# A nanobody against the TusC homolog of Aliivibrio fischeri

An isoleucine on the last strand of the Aliivibrio fischeri TusC homolog lies where the starting nanobody's CDR loops converge. Beside it is a short loop bearing an aspartate, while CDR3 reaches across to the neighbouring helices. The structures and binding outcomes described here all come from prediction, and none has been measured.

Target sequence: MNRLGFVFQSAPHSTSKGREGLDAILAASAYSEDIQIFFIGDGVLQLLKNQEPEKILSRDYISGFKMLELYDLEEIFVCQNAMGNRGIKEEYLLIDVDSISNKDINEKLSQCDQIMVF

Starting nanobody: EVQLVESGGGLVQPGRSLTLSCAASGFTSGPLLQGWYRQAPGKQRELVAAIMSKRIIYADSVKGRFTISRDNAKNSIYLQMNSLRPEDTALYYCAILELEEDGDSDVFIKLYWGQGTQVTVSS

Predicted structure:
């Protein structure tokens, strides 16, 4: 079994890591169906609606996370504490996710065969 | 603060064996991954072997020749390298991937590396 874990922990407009991670997931989806995606820390900000007040180029990429639904990627998790600490409700997010605890994040990541961090 | 110290590298002839050791200190919880990576000159750093939970992963190029193990009492991992080939020549790094909490119960992943130990396989 080859379970791939993709973890986003960087804020959107400070790096290109969100685009790099999304591209990696979409490429991996061509040969793996056991993909788990995690948004932790500042990474949860990448899923917020309407994030482009000043940077047009970044706006187009953030909406790209909607593509995860088209590729039937259903195991998408966000850190409960990261959401709560930032005042983010699930209704503010671009896609449907599962909000999970720190313990659940650790358990799920421990079961991955590869972990990639963005 | 996690600190990793590798040892056991050296110059050996093809077909011989070496054991690499990595002593770890300073981590706060069980790591997500403990393993060995290597980097040959002009190439990207690649995974050699890793322990994740109860799963052990080997690169295809080393399966059957290398064995990774862990001694929890000494906070150490080992790489037994048998039947060494010139292609195994590289700088070998110990690595630990840890899920850490900050003071607000926020979590993040941090990857720690040792300084590396050189393995050279040549006649």
């Amino acid at each position: 079994m080859n379970r791939l874990g993709f973890v986003f922990q960087s804020a959107p407009h400070s790096t290109s890591k969100g685009r790099e991670g999304l591209d990696a997931i979409l490429a991996a989806s061509a040969y793996s169906e056991d993909i788990q995606i995690f948004f932790i820390g500042d990474g949860v900000l990448q899923l917020l609606k309407n994030q482009e007040p000043e940077k047009i180029l970044s706006r187009d990429y953030i909406s790209g996370f909607k593509m995860l639904e088209l590729y039937d990627l259903e195991e998408i998790f966000v850190c409960q504490n990261a959401m709560g600490n930032r005042g983010i409700k699930e209704e503010y997010l671009l896609i449907d996710v599962d909000s999970i605890s720190n313990k659940d994040i650790n358990e799920k990541l421990s079961q991955c065969d590869q972990i990639m961090v963005f | 603060e996690v600190q990793l110290v590798e040892s056991g590298g050296g110059l050996v002839q093809p077909g011989r064996s070496l054991t690499l050791s990595c002593a770890a200190s300073g981590f706060t919880s069980g790591p997500l991954l403990q393993g060995w990576y290597r980097q040959a000159p002009g190439k990207q750093r690649e995974l050699v072997a890793a322990i994740m939970s109860k799963r052990i992963i080997y690169a295809d190029s080393v399966k059957g020749r290398f064995t990774i193990s862990r001694d929890n009492a000494k906070n150490s991992i080992y790489l037994q390298m048998n039947s060494l080939r010139p292609e195994d020549t590289a700088l070998y790094y110990c690595a630990i991937l840890e899920l850490e909490e900050d003071g607000d119960s926020d979590v993040f992943i941090k990857l720690y590396w040792g300084q590396g130990t050189q393995v050279t396989v040549s006649s």

Numbering is sequential along each chain and follows no antibody scheme. Every replacement is in the binder, and each mutant is compared with the best design so far, its parent sequence.

## The last strand and the adjoining helices

The first mutant combines Q34T, M52V and V107L. Binder Q34 has no steady partner, M52 lies against target C112, D113 and I115, and V107 rests on target I40 and N102. The ranking is essentially unchanged, so the parent sequence stays. L107 reaches farther, adding target C79 and I105, but V52 only grazes the surface and binder R55 loses its salt bridge to target D113. Gains and losses may cancel.

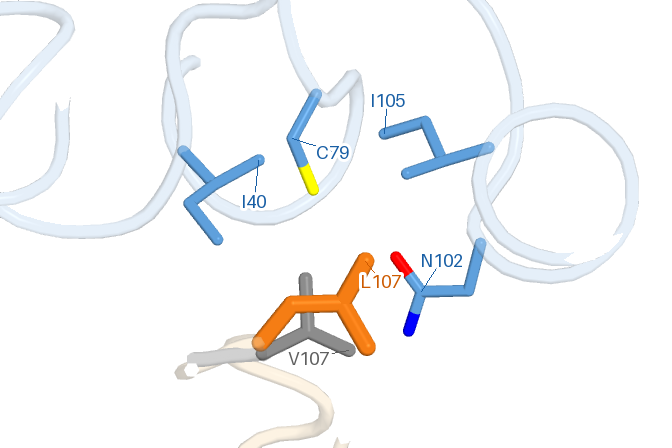
V107L beside target I40, C79, N102 and I105, with the old side chain gray, the new one orange and target residues blue. These views use one predicted model apiece and draw its polar contacts as dashes; some don't hold up in repeat predictions, and the text doesn't count them.

Next come L32I and S105G. In CDR1, L32 touches target L109 and I115; in CDR3, S105 leans on target N81 and hydrogen-bonds through its backbone to N81 and N102. This pair ranks worse. I32 keeps only L109, while G105 holds the backbone bonds without the packing. Thinner contact could explain the loss, though neither replacement is isolated.

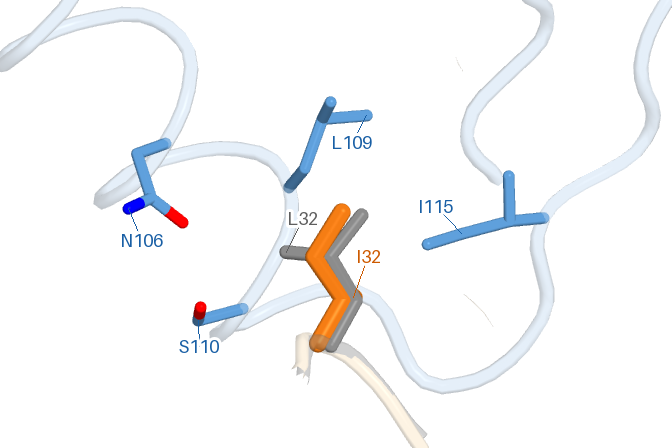
L32I among target N106, L109, S110 and I115.

L32Y alters the same leucine, together with D104L and D106Y. The backbone of binder D104 bonds to target N85, and D106 sits on target A82 and forms a salt bridge with R86. The predicted loss is large. The nanobody has no reliable placement, so new contacts cannot be read. Crowding at position 32 and removal of the CDR3 charges are both plausible causes.

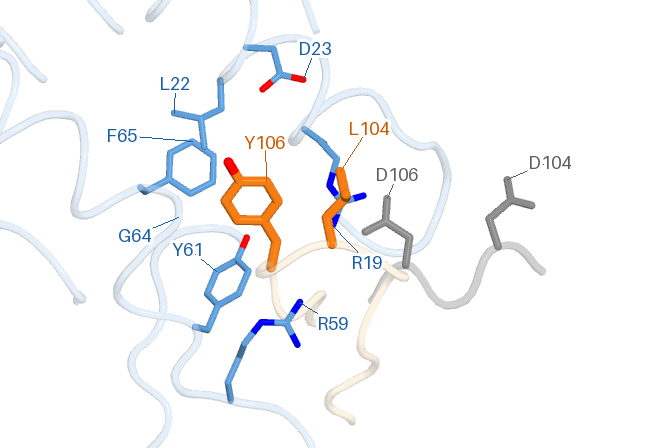
D106Y and D104L, with the old binder laid onto the new pose, near target R19, L22, D23, R59, Y61 and F65.

S53H, R55T and L99F change binder residues that meet, respectively, target S110, the charge of D113, and the helical pair I105 and N106. By the model, this mutant is less likely to bind. H53 and T55 bond to the target backbone and F99 adds target L109, but the salt bridge goes and binder L97 leaves target I115. The new contacts apparently do not repay those losses.

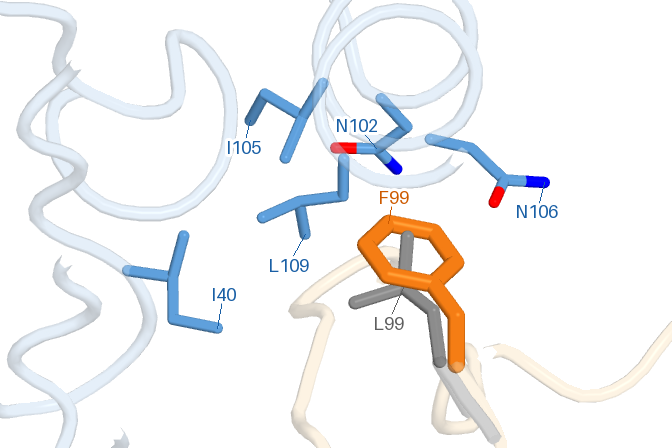
L99F with target I40, N102, I105, N106 and L109.

L32S, R55S and F108T put small hydroxyl side chains in place of the leucine on target L109 and I115, the arginine paired with target D113, and a phenylalanine that skims target Q9 and I40. The mutant ranks far worse. No dependable pose emerges, perhaps because a hydrophobic contact and a charge pair disappear together.

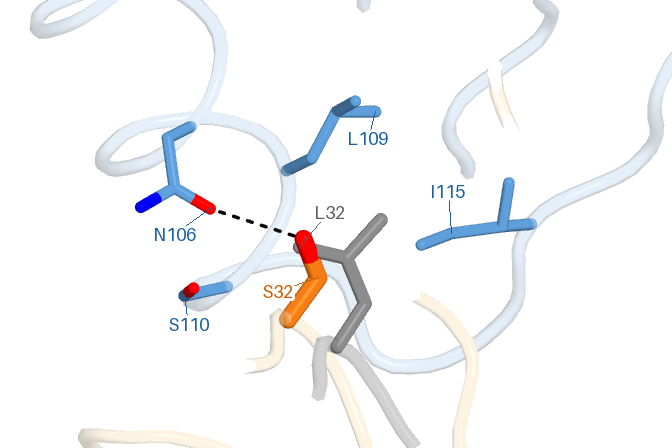
L32S alongside target N106, L109, S110 and I115.

Another mutant pairs L33Q with V107L. Binder L33 has no consistent contact, while V107 touches target I40 and N102. The result is a predicted gain, and both replacements enter the parent sequence. Q33 now lies against target I115, and L107 spans target I40, C79, N102 and I105. Leucine probably fills this largely nonpolar patch better, but it makes the same contacts in the first mutant without a net gain, so the accompanying replacements seem to matter.

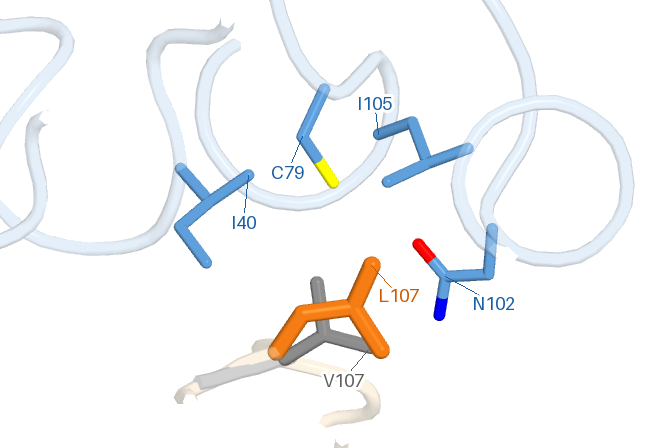
V107L against target I40, C79, N102 and I105.

## The aspartate loop and the CDR3 tip

M52V, R55N and S105D follow. In this parent sequence, M52 touches target D113 and Q114, R55 rests on D113, and S105 still meets target N81 and N102. The combination ranks worse. N55 hydrogen-bonds to D113 and D105 retains the backbone bonds, but packing on Q114 and N81 is lost, as is that of binder Q33 on target I115. A looser fit is the likely cost.

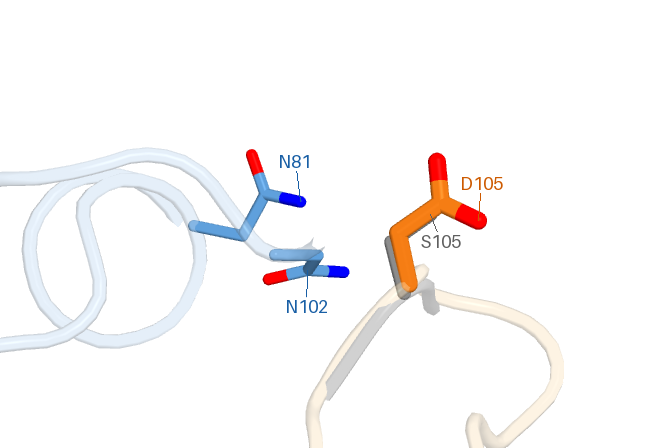
S105D next to target N81 and N102.

S53Y, D106E and I109N reach across the site. Binder S53 bonds to the backbone of target S110, D106 pairs with target R86, and I109 covers target V7 and V117 while its backbone bonds to Q9. The model finds this mutant far less likely to bind. E106 preserves the salt bridge, and Y53 touches S110 without the bond. N109 gains a bond to Q9 but leaves V7. Putting an amide against nonpolar valines is the leading suspect, though it is not tested alone.

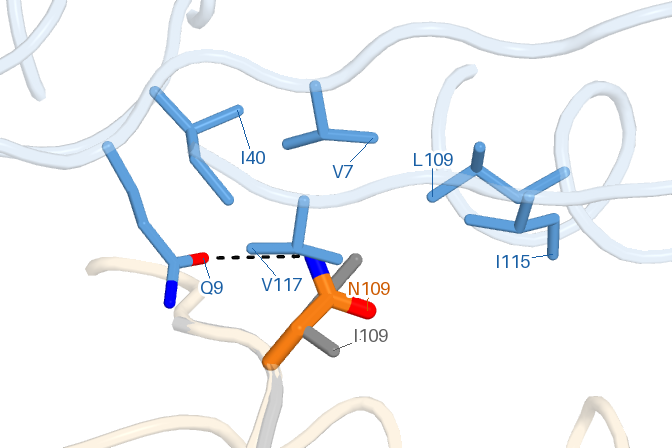
I109N among target V7, Q9, I40, L109, I115 and V117.

S53Y returns with E101L and S105N. The two serines engage target S110 and the N81 and N102 pair, while binder E101 only brushes N102. The outcome is a predicted loss. Y53 scarcely reaches S110, L101 finds nothing new, and N105 keeps just the backbone bonds. Binder Q33 also slips off target I115, so the larger side chains seem to give up contacts without supplying others.

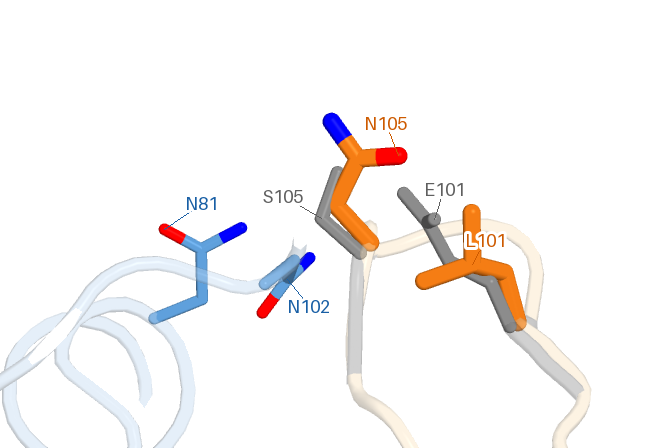
S105N and E101L near target N81 and N102.

L32I and S105G are now joined by G103P. Binder L32 contacts target L109 and I115, S105 contacts target N81 and N102, and G103 has no regular partner. This mutant ranks worse. I32 keeps both neighbours, G105 keeps its backbone bonds and P103 stays clear of the target, but binder Q33 and M52 leave target I115 and Q114, respectively. Proline may also restrict the loop, which the contacts cannot show.

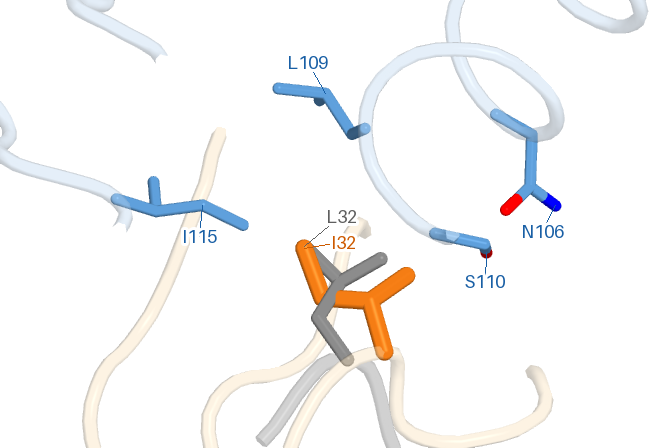
L32I facing target N106, L109, S110 and I115.

S53G, R55N and S105G shorten side chains that rest on target S110, D113 and N81, respectively. Predicted binding is about level, and the parent sequence stands. Packing thins around CDR2 and binder Q33, while N55 hydrogen-bonds to target D113 and binder D106 to target N85. These polar contacts may compensate, and neither serine appears indispensable.

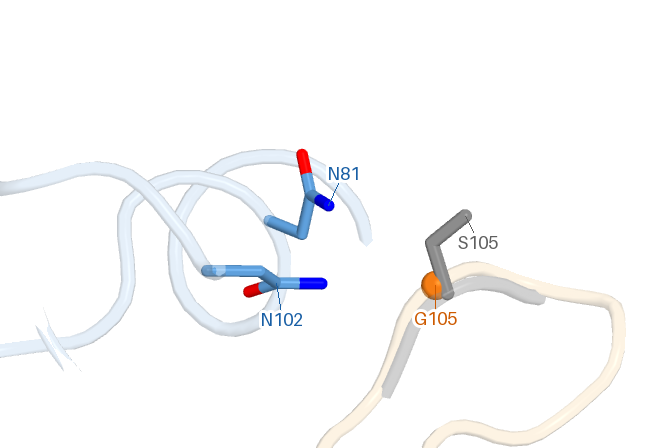
S105G beside target N81 and N102.

E101S, D104Y and D106Y remove acidic side chains from CDR3. Binder E101 lightly touches target N102, D104 bonds through its backbone to target N85, and D106 pairs with target R86. A large predicted loss follows, with no trustworthy pose. Both mutants that exchange these aspartates for bulky residues behave this way, suggesting that the tip needs its charge, its compact shape or both.

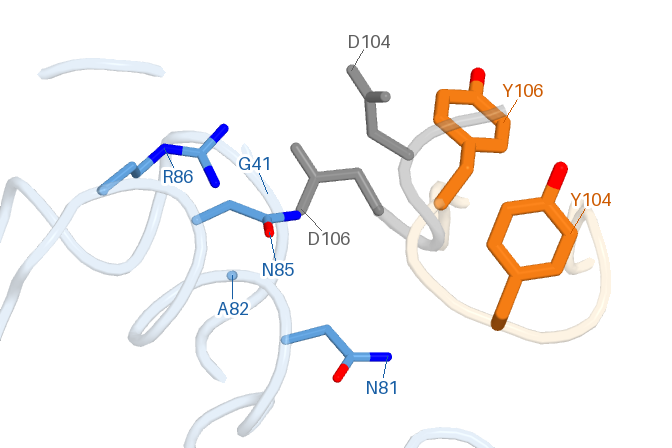
D106Y and D104Y with target G41, N81, A82, N85 and R86.

## The patch around target I40

The next mutant carries S53Q, L97F and L107Y. Binder S53 bonds to the backbone of target S110, L97 lies on target I115, and L107 covers target I40, C79, N102 and I105. It is less likely to bind, by the model. Q53 still bonds to S110, but F97 hardly meets I115 and Y107 loses I40 and C79. The aromatic rings probably fit these surfaces less well than leucine does.

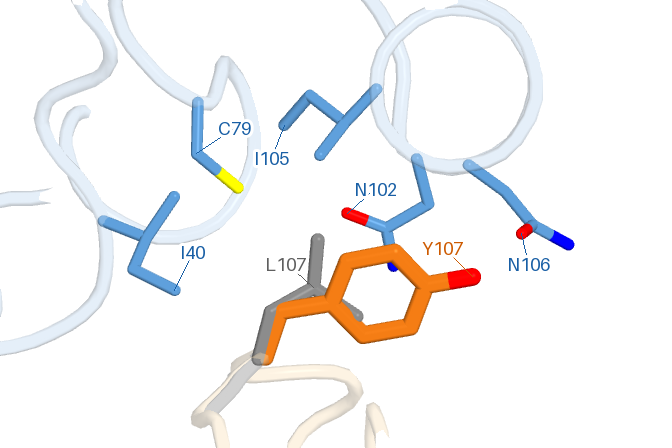
L107Y among target I40, C79, N102, I105 and N106.

## The loop leading into the last strand

R55N is paired with F108Y. The arginine rests on target D113, and the phenylalanine is at the fringe of target Q9 and I40. The ranking hardly moves, and neither replacement is kept. N55 adds a hydrogen bond to D113 and Y108 remains peripheral, while binder Q33 loses target I115. A neutral amide seems an adequate partner for this aspartate.

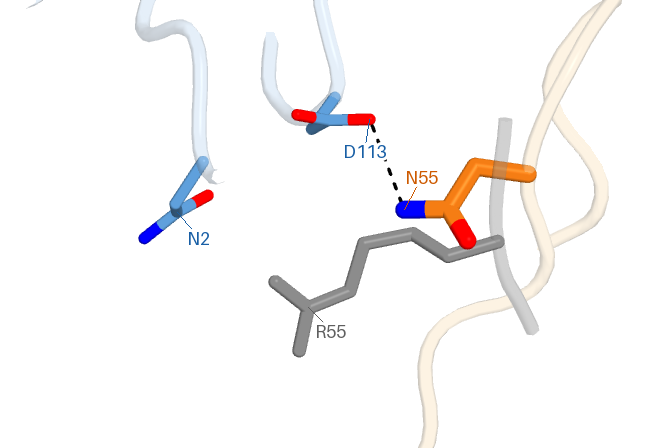
R55N near target N2 and D113.

M52V, I57N and S105G come together next. Binder M52 touches target D113 and Q114, I57 grazes Q114, and S105 meets target N81 and N102. This mutant ranks better and becomes the parent sequence. V52 settles against target S110, C112 and I115, N57 meets D113, and G105 preserves the backbone bonds. Binder Q33 adds a bond to the backbone of I115, and framework L47 reaches Q114. CDR2 appears to reseat along the strand. Since M52V and S105G also occur in level and losing mutants, the gain may depend on N57 or on the combination.

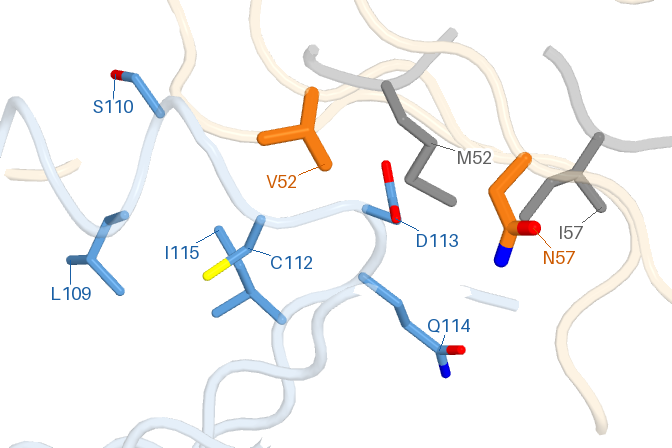
M52V and I57N against target L109, S110, C112, D113, Q114 and I115.

G30D, L32I and R55N are made on that background. Binder G30 has no stable contact, L32 touches target L109 and I115, and R55 now leans on and bonds to target Q111. There is a slight predicted gain, and all three are carried forward. D30 stays off the target and I32 keeps only I115, while N55 bonds to the backbone of target Q111 and C112 and rests on D113. The short amide may suit the reseated CDR2, although no earlier mutant containing it improves on its parent sequence.

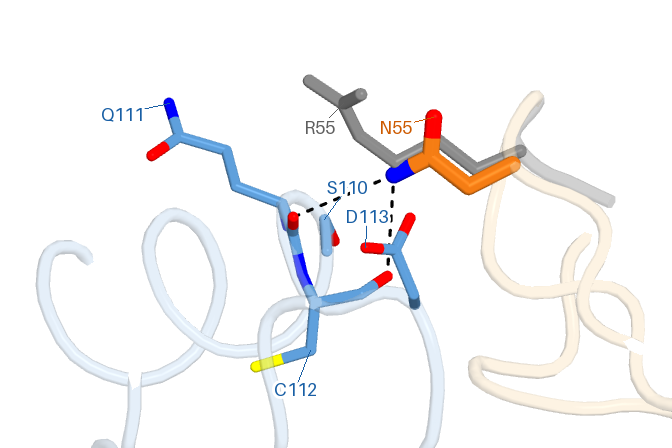
R55N beside target S110, Q111, C112 and D113.

## The whole interface

The best design overall carries G30D, L32I, L33Q, M52V, R55N, I57N, S105G and V107L. It ranks far better than the starting nanobody, and its interface is predicted with confidence.

Final sequence: EVQLVESGGGLVQPGRSLTLSCAASGFTSDPIQQGWYRQAPGKQRELVAAIVSKNINYADSVKGRFTISRDNAKNSIYLQMNSLRPEDTALYYCAILELEEDGDGDLFIKLYWGQGTQVTVSS

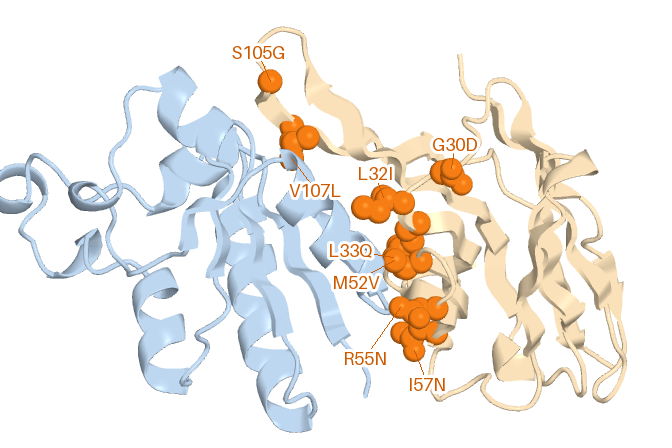
The final complex, with the target pale blue, the binder pale orange and side chains that differ from the start as orange spheres.

The predictions favor aliphatic side chains over the target's nonpolar surface. Binder positions 32, 52 and 97 surround target I115, L99 meets target N106 and L109, L107 covers target I40 and I105, and I109 lies on target V7 and V117. Along the target stretch from Q111 to I115, they favor amides that can hydrogen-bond, with glutamine at binder position 33 and asparagines at 55 and 57 beside a compact valine at 52. At the CDR3 tip, they favor an acidic residue at 106 facing target R86, and a backbone placed to bond with target N81, N85 and N102, for which glycine at 105 suffices.

The predictions disfavor bulky replacements of both CDR3 aspartates, serine or tyrosine at binder position 32, asparagine at 109, larger side chains at 53 or 105, and aromatic rings at 97, 99 or 107. Every mutant changes several residues, so these preferences are inferred from combinations and may shift in another background.